Nanobody design against an ECF sigma-24 subunit

The target is the RNA polymerase sigma-24 subunit, ECF subfamily, from Bacillota: MTAVELEKVRNAIKGNKNAFAELMDERKKDIYRIAFIYVKNNLDAMDLFHDTVYNAFATIKKLKNPEFFNTWITRITINCCINFLKKKKRINKNEIQCIDSDDIYQYSDGTPDLSEVLSSNIDLIEAIEKLDIKLKTVILLKYYQDFTINQVAEIVECPIGTVKTRLNRALSLLRLELKDVKGGNFNE

The starting nanobody, numbered sequentially along its chain: QVQLVESGGGLVQAGGSLRLSCAASGISISILIMAWYRQDPGKQRALVARIAIGGRTKYDDSVKGRFTISRDNAKNTVHLQMNSLKPEDTAVYYCNAWDFLLKQDYWGQGTQVTVSS

Predicted structure:
Amino acid sequence: MTAVELEKVRNAIKGNKNAFAELMDERKKDIYRIAFIYVKNNLDAMDLFHDTVYNAFATIKKLKNPEFFNTWITRITINCCINFLKKKKRINKNEIQCIDSDDIYQYSDGTPDLSEVLSSNIDLIEAIEKLDIKLKTVILLKYYQDFTINQVAEIVECPIGTVKTRLNRALSLLRLELKDVKGGNFNE
Amino acid sequence: QVQLVESGGGLVQAGGSLRLSCAASGISISILIMAWYRQDPGKQRALVARIAIGGRTKYDDSVKGRFTISRDNAKNTVHLQMNSLKPEDTAVYYCNAWDFLLKQDYWGQGTQVTVSS
């Protein structure tokens, strides 16, 4: 973050509404892109952008270190998206699976069902969307948004080791679903 | 076979503009992290600009505000718009694609950019 950007964040923390509005305008595309990945609906993504702006405005004076503004705003965006999805789940009472555990998948020992998911390059996006929310979140932050592992850990409020474990698990699931396109094991 | 082919390099006077293009074949860039690197003689390649799968961009500080990276997934191309060029921007520019699933880089052949004062 540049010295100019840091000063703008300090001004927004002190209550400067113009500085805050400029910060939101500069991040509008990123916030919208994150929201759209979660909800895949333009109207819902725009509503989530406005919710993000509202929550950021209400809480920016509590931001203790201006250097963390970019991870802080992304965390607010992610929380808005997750809360929106939780409301949808509660309204749709007959959800087949509940997302309540870090380890919701179980692999059989040698026969993955790859035939239904391996078709084209757009299948990666669909494969990511099938991931558990915790795994999906770390993949999106790391590879769609190009955050560092340290930044991802700050955003999701987990130890770095947990983020690395989730990334490895998510990559394993994605490689398995895309195996015939990628030619087998992803041993690096 | 995956191929990346750069174009749009050349000689330009200081203050001018160039638009580099990178055409990909054998793979869709929609699932790749794309970047432009530069190489000065005797040095390693250095990142100039990077665009994530989701479209978030990063720039080297020396080019911020002058260069813009973009991707066109429908045409399977990546561009680097280079404005307000300086003699120090003279280098060979390389297109890079990174497949995070395979942990594999793909590189183009490079295109020369020369900025005269």
């Amino acid at each position: 973050m540049t010295a100019v950007e840091l000063e703008k964040v300090r001004n927004a923390i002190k209550g400067n509404k113009n500085a805050f509005a400029e910060l939101m305008d500069e991040r509008k595309k990123d916030i919208y892109r994150i929201a759209f990945i979660y909800v895949k609906n333009n109207l819902d993504a725009m509503d989530l952008f406005h919710d993000t702006v509202y929550n950021a405005f209400a809480t920016i004076k509590k931001l203790k270190n201006p250097e963390f503004f970019n991870t802080w705003i992304t965390r607010i965006t992610i929380n808005c998206c997750i809360n929106f999805l939780k409301k949808k789940k509660r309204i749709n009472k007959n959800e087949i699976q509940c997302i309540d555990s870090d380890d919701i998948y179980q692999y059989s020992d040698g026969t993955p069902d790859l035939s239904e998911v391996l078709s084209s390059n757009i299948d990666l996006i669909e494969a990511i969307e099938k991931l558990d929310i915790k795994l999906k979140t770390v993949i999106l932050l790391k590879y769609y948004q190009d955050f560092t592992i340290n930044q991802v850990a700050e955003i999701v409020e987990c130890p770095i080791g947990t983020v690395k474990t989730r990334l490895n698990r998510a990559l394993s699931l994605l490689r398995l679903e895309l195996k015939d396109v990628k030619g087998g094991n992803f041993n690096e | 076979q995956v191929q990346l082919v750069e174009s749009g390099g050349g000689l330009v006077q200081a203050g001018g503009s160039l638009r580099l293009s990178c055409a990909a074949s054998g793979i869709s860039i929609s699932i790749l992290i794309m970047a432009w690197y530069r190489q000065d003689p005797g040095k390693q390649r250095a990142l100039v600009a990077r665009i994530a799968i989701g479209g978030r961009t990063k720039y080297d500080d020396s080019v911020k505000g002058r260069f813009t990276i973009s991707r066109d997934n429908a045409k399977n191309t990546v561009h680097l718009q280079m404005n307000s060029l300086k003699p120090e921007d003279t280098a060979v520019y390389y297109c890079n694609a990174w497949d995070f699933l395979l942990k594999q880089d793909y590189w183009g052949q490079g295109t020369q950019v020369t900025v005269s004062s």

All structures and binding changes described here are computational predictions, not laboratory measurements.

1. What does I31W + R56Y, in CDR1 and CDR2, do to the starting design? Prediction: binding is expected to stay about the same. At binder position 31, tryptophan keeps isoleucine's contact with target Leu124 and trades Asn121 for Leu178. At 56, tyrosine still touches target Gln145 and reaches Asp30, but loses arginine's contact with Phe147 and its hydrogen bond to the Gln145 backbone. These exchanges may roughly cancel. The starting design remains the incumbent, the best so far.

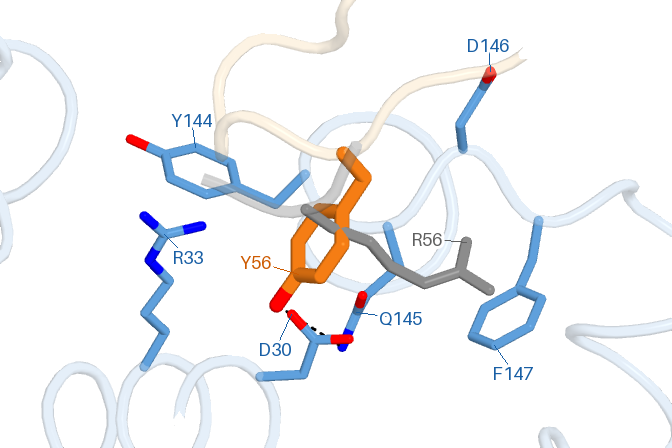
R56Y near target Asp30, Gln145 and Phe147, with the old side chain gray, the new one orange and target residues blue. In every panel, a dashed line is a polar contact in that particular model; the text follows the consensus of the predictions, so the two can differ.

2. How does the CDR2 mutant A52F + I53V fare? Prediction: it is expected to hurt. In the incumbent, the binder's small Ala52 fits against target Tyr144 and Gln145, and its Ile53 also rests on Tyr144. The mutant cannot be placed reliably on the target, so its contacts are unknown. Phenylalanine may be too large for that fit, or valine too short. Neither is kept.

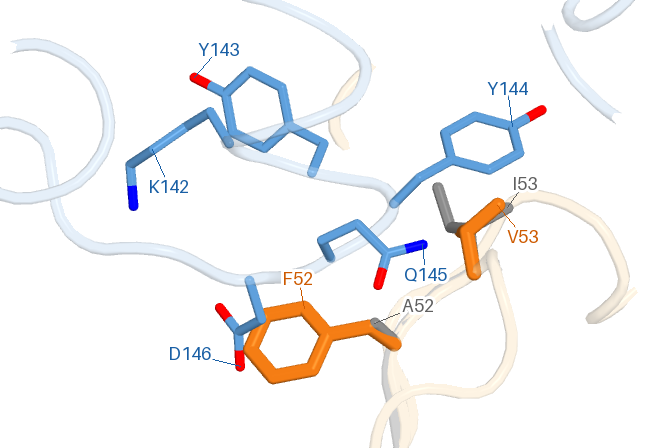
A52F + I53V laid onto the earlier design's pose, beside target Tyr143, Tyr144 and Gln145.

3. What about A52D + K58R, also in CDR2? Prediction: this pair is expected to hurt. The binder's Lys58 forms a salt bridge with target Asp146 and a hydrogen bond to its backbone. Arginine could in principle do both, whereas aspartate at 52 would bring negative charge near that acidic residue. With no dependable model of the complex, repulsion is only a guess. The incumbent stands.

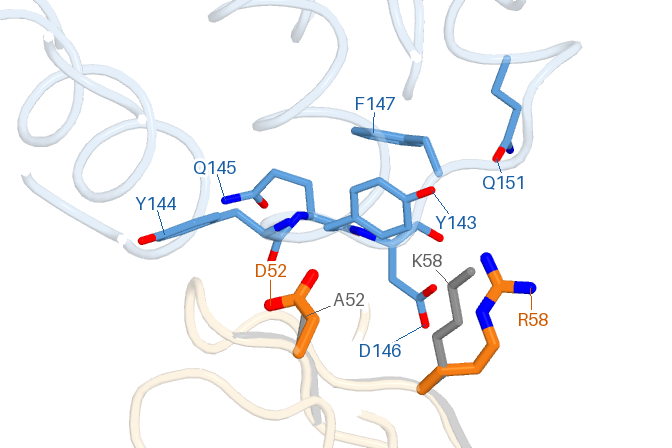
K58R and A52D overlaid on the earlier pose, near target Tyr144, Gln145 and Asp146.

4. What follows from R56I + F100W + L101E + L102N, spanning CDR2 and CDR3? Prediction: the combination is expected to hurt, and is dropped. The incumbent's CDR3 offers a hydrophobic face, with Phe100 on target Tyr143 and Leu171, Leu101 on Leu124 and Leu174, and Leu102 on Phe186. Glutamate and asparagine plausibly suit these surfaces poorly, and isoleucine cannot make the hydrogen bond of the Arg56 side chain. The mutant's placement is too uncertain to check either idea.

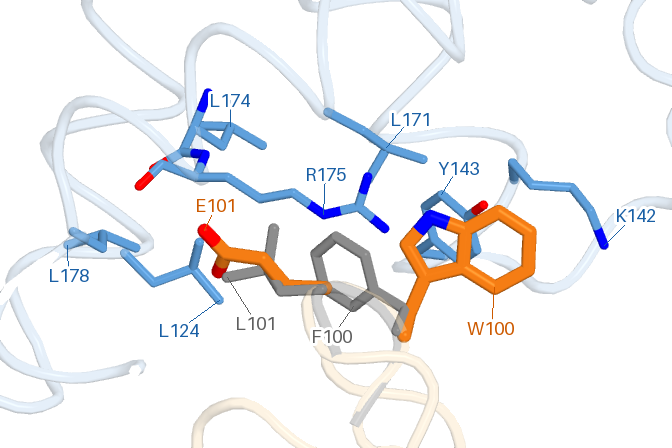
F100W and L101E on the earlier pose, among target Leu124, Tyr143, Leu171 and Leu174.

5. How does CDR2 respond to A52D + R56E? Prediction: expect it to hurt. Both binder positions originally touch target Gln145, next to the acidic Asp146. Two new carboxylates could be repelled there, and glutamate cannot donate arginine's hydrogen bond. No clear binding arrangement emerges, and the incumbent is unchanged.

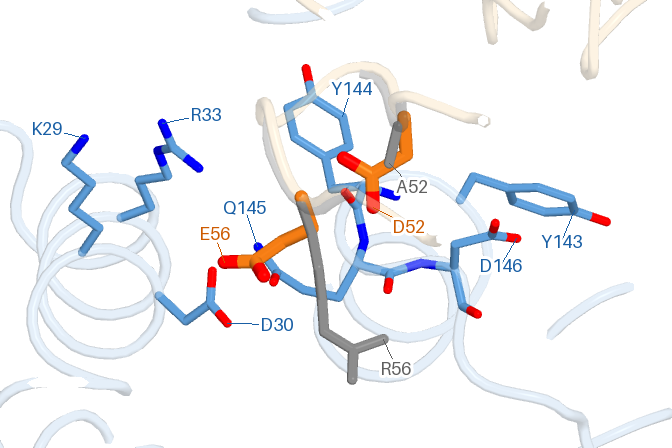
R56E and A52D superimposed on the earlier pose, with target Asp30, Gln145 and Asp146.

6. What happens with I33R + A52V + R56Y + F100H, which touches all three CDRs? Prediction: the set is expected to hurt. The binder's Ile33 and Phe100 both lie against target Tyr143, and their replacements are more polar, while valine adds bulk at 52. Tyr56 is tolerated in mutant 1, so suspicion falls on the other three, though the model gives no trustworthy contacts. None is carried forward.

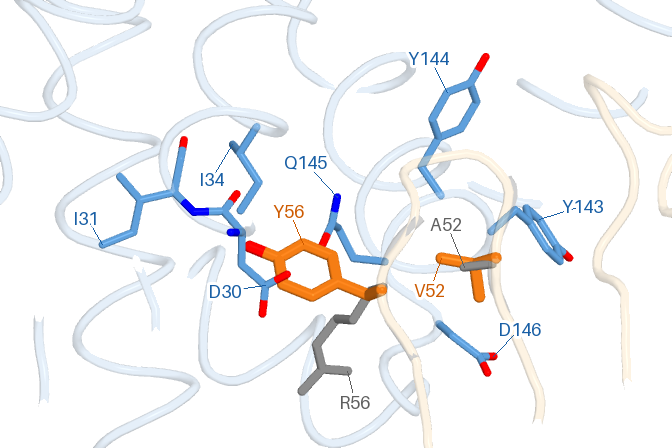
R56Y and A52V set on the earlier pose, near target Asp30, Tyr144 and Gln145.

7. What is the effect of G54K + F100W, in CDR2 and CDR3? Prediction: these replacements are expected to hurt. The binder's Gly54 makes a backbone-to-backbone hydrogen bond with target Tyr144, a close approach that a side chain might disturb. Tryptophan could also crowd the space Phe100 fills between target Tyr143 and Leu171. The mutant has no convincing position on the target and is set aside.

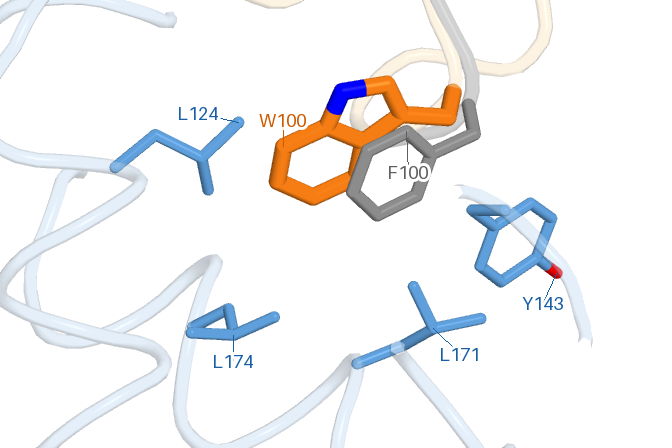
F100W laid onto the earlier pose, among target Leu124, Tyr143, Leu171 and Leu174.

8. And G54K + L101F, in the same two loops? Prediction: this mutant is expected to hurt. The binder's Leu101 sits on target Leu124 and Leu174 while its backbone hydrogen-bonds to Arg175. Phenylalanine is also hydrophobic, but larger and stiffer. The complex again cannot be modelled reliably, and Lys54, shared with mutant 7, could be responsible by itself. The incumbent stays.

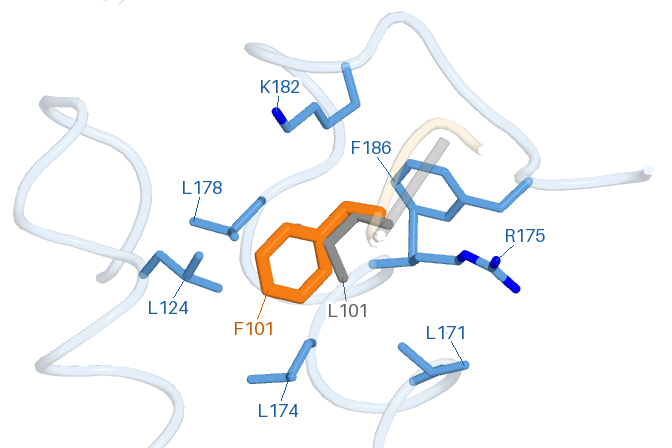
L101F overlaid on the earlier pose, beside target Leu124, Leu174 and Arg175.

9. How does R56K + F100L + L101V + L102F, in CDR2 and CDR3, compare? Prediction: it is expected to hurt, and is not kept. Binder position 56 stays positive and 100 to 102 stay hydrophobic, yet the fit to the target becomes uncertain. Shape may therefore matter as well as chemical class: leucine lacks the ring that meets target Tyr143, and valine has less reach toward Leu124 and Leu174.

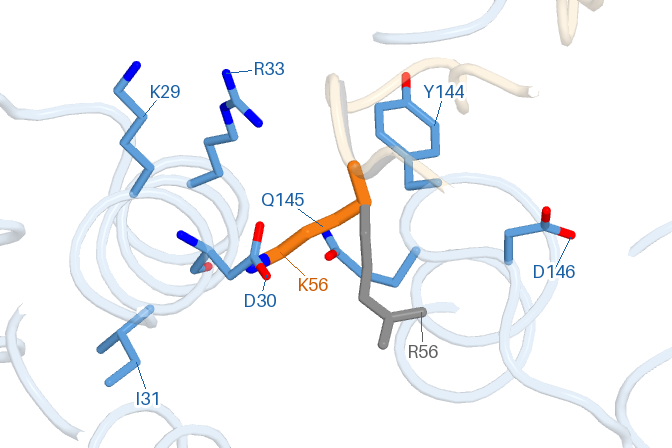
R56K placed on the earlier pose, near target Asp30, Gln145 and Asp146.

10. What does G54Y + D99P, in CDR2 and CDR3, bring? Prediction: the pair is expected to hurt. The binder's Asp99 has no lasting target contact, but proline could bend the loop carrying Phe100 and Leu101. Tyrosine adds a large ring where Gly54 meets the backbone of target Tyr144. No reliable structure distinguishes these possibilities, and both replacements are dropped.

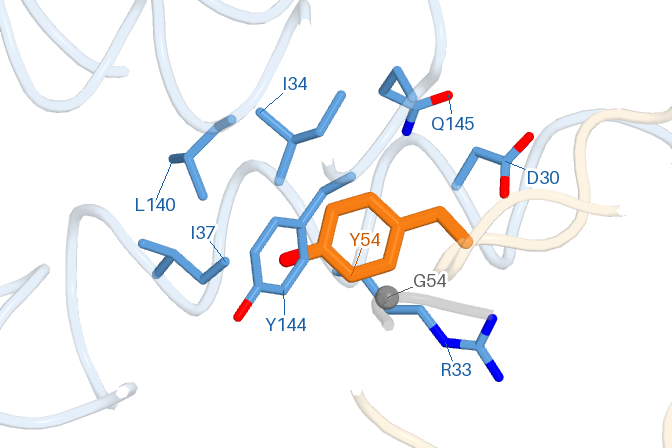
G54Y with target Arg33, Ile37, Tyr144 and Gln145.

11. What comes of R50F + G54F, both in CDR2? Prediction: expect this to hurt. Phenylalanine cannot form the salt bridge between binder Arg50 and target Asp146, and the mutant's docking is unresolved. Lysine, tyrosine and phenylalanine at 54 have now all appeared in losing mutants. That suggests a need for glycine's size or flexibility, although each comes with another replacement. The incumbent holds.

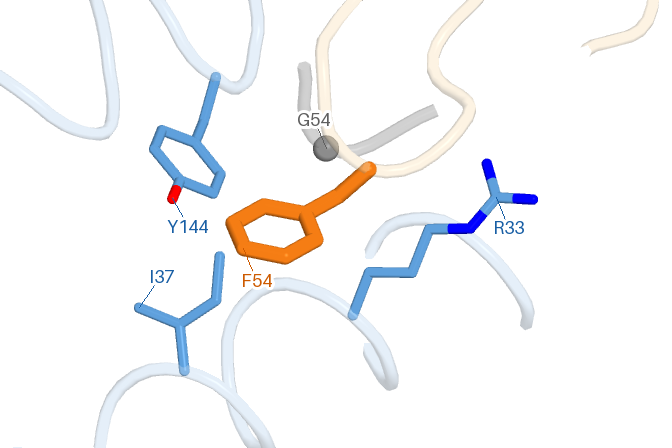
G54F on the earlier pose, beside target Arg33, Ile37 and Tyr144.

12. How does I31L + D99Y, in CDR1 and CDR3, perform? Prediction: it is expected to help. Binder Leu31 keeps the contacts with target Asn121 and Leu124 and adds Ile125, perhaps because leucine branches farther from the backbone. Tyr99 only grazes target Leu124. Elsewhere, binder Leu101 gains packing against target Arg175, while Ala52 loses touch with Tyr144. Better hydrophobic coverage is a plausible explanation, but the credit cannot be divided. This mutant becomes the incumbent.

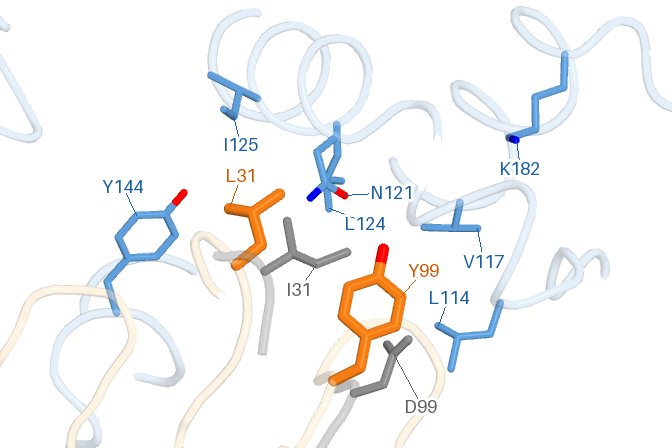
I31L + D99Y near target Asn121, Leu124 and Ile125.

13. What happens when W98F + L101P is added in CDR3? Prediction: the pair is expected to help. Binder Phe98 only brushes target Tyr143, against which tryptophan rested. Pro101 keeps the backbone hydrogen bond to target Arg175 and packs against Leu124 and Leu178 instead of Leu174 and Arg175. Binder Phe100 gains target Ile139 and Leu174, and binder Ser30 gains a hydrogen bond to Asn121. The smaller neighbours may let Phe100 settle more fully. Both replacements enter the incumbent.

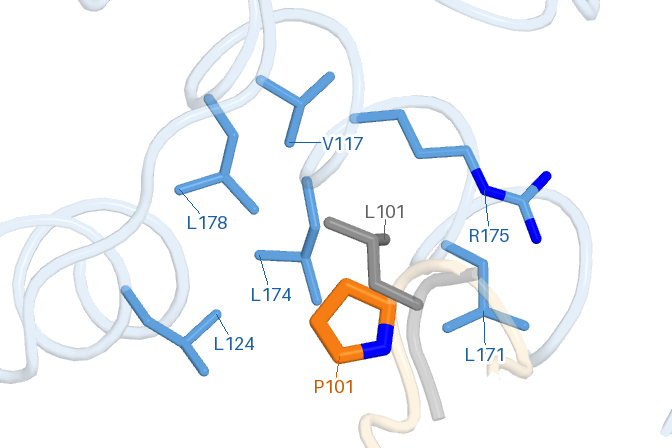
L101P among target Leu124, Leu174, Arg175 and Leu178.

14. What does I53L + P101L, which alters CDR2 and restores leucine in CDR3, do? Prediction: it is expected to make little difference. The nanobody shifts, and its Leu53 touches target Tyr143 as well as Tyr144, with a backbone-to-backbone hydrogen bond to Tyr143. Binder Arg56 gains a salt bridge to target Asp30, and Leu101 returns to Leu174. However, binder Gly54 and Ser28 lose their hydrogen bonds to Tyr144 and Asn121, and Leu31 leaves Ile125. Gains and losses seem to balance, so the incumbent remains mutant 13.

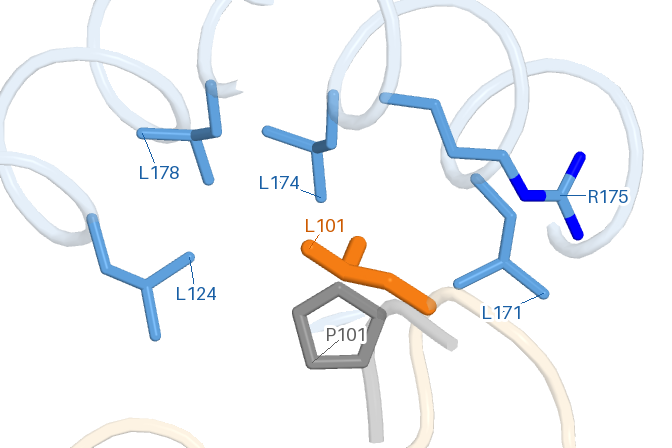
P101L beside target Leu124, Leu174, Arg175 and Leu178.

15. What about S28P + I53L + P101L + L102E, across all three CDRs? Prediction: this set is expected to help. The nanobody again shifts, with the same new contacts at binder Leu53 and Arg56, and Leu101 covers target Leu174 and Leu178. Binder Pro28 gives up serine's hydrogen bond to target Asn121 and only skims Phe186. Glu102 forms a salt bridge with target Arg175, which leucine merely packed against. Comparison with mutant 14 points to S28P and L102E, with the charge pair the likelier cause, although neither is tested alone. All four are carried forward.

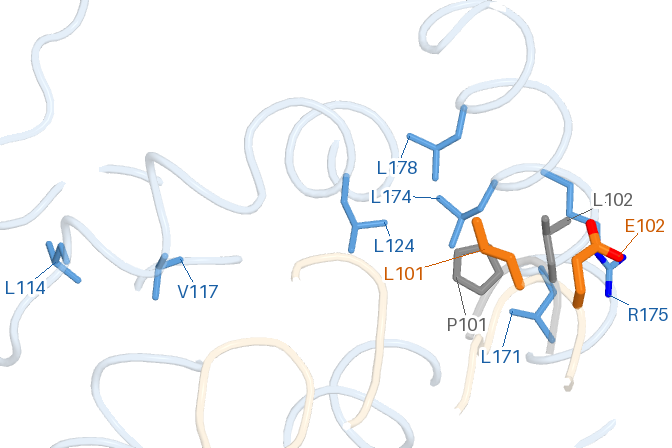
P101L and L102E near target Leu174, Arg175 and Leu178.

16. How does P28T + K58R + Y99D + E102T, also across all three CDRs, fare? Prediction: it is expected to hurt greatly. Binder Thr102 touches target Phe186 but loses the salt bridge to Arg175. Arg58 keeps the hydrogen bond to the backbone of target Asp146 and adds a salt bridge, yet neither it nor binder Arg50 now packs against that residue. Binder Leu53 and Arg56 lose packing with target Tyr143 and Asp30. Thr28 and Asp99 make no lasting contact. The lost Arg175 pairing and looser CDR2 may both contribute. The incumbent stays.

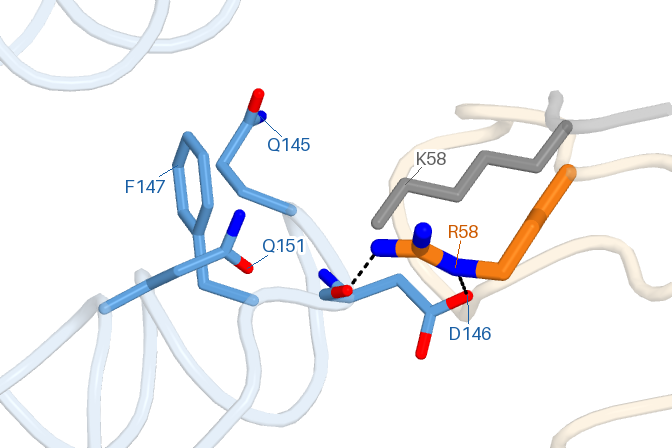
K58R beside target Gln145, Asp146 and Phe147.

The best design overall is mutant 15, which differs from the start by S28P + I31L + I53L + W98F + D99Y + L102E. It is predicted to bind far better than the start, with moderate confidence in the modelled interface.

Its sequence: QVQLVESGGGLVQAGGSLRLSCAASGIPISLLIMAWYRQDPGKQRALVARIALGGRTKYDDSVKGRFTISRDNAKNTVHLQMNSLKPEDTAVYYCNAFYFLEKQDYWGQGTQVTVSS

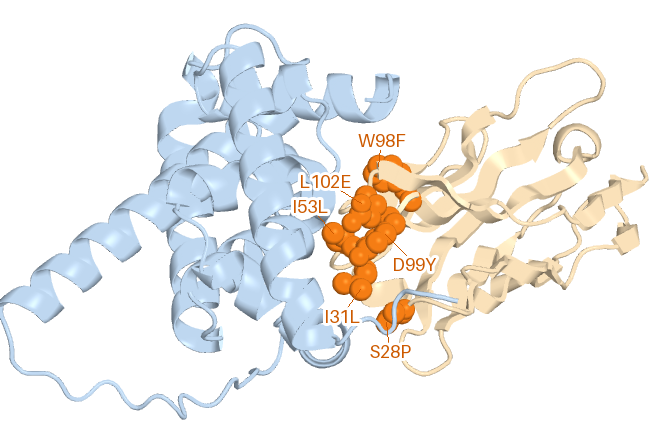
The final complex, with the target pale blue, the binder pale orange and side chains that differ from the start as orange spheres.

For this target, the predictions favor hydrophobic side chains of fitting shape against its helices. These are leucine at binder position 31 on target Leu124, isoleucine at 33 on Tyr143, phenylalanine at 100 among Leu124, Tyr143, Leu171 and Leu174, and leucine or proline at 101, whose backbone bonds to Arg175. In CDR2, they favor small residues at 52 and 54, with leucine or isoleucine at 53 against target Tyr144.

Around this core, the best model pairs complementary charges: binder Arg50 with target Asp146, Arg56 with Asp30, Glu102 with Arg175, and framework Lys64 with Glu5. Binder Lys58 adds a hydrogen bond to the Asp146 backbone.

The predictions argue against enlarging binder Ala52 or Gly54, putting acidic residues at 52 or 56, replacing Phe100, or giving up the charges at 50 and 102. Each of these cautions is inferred from mutants with several replacements.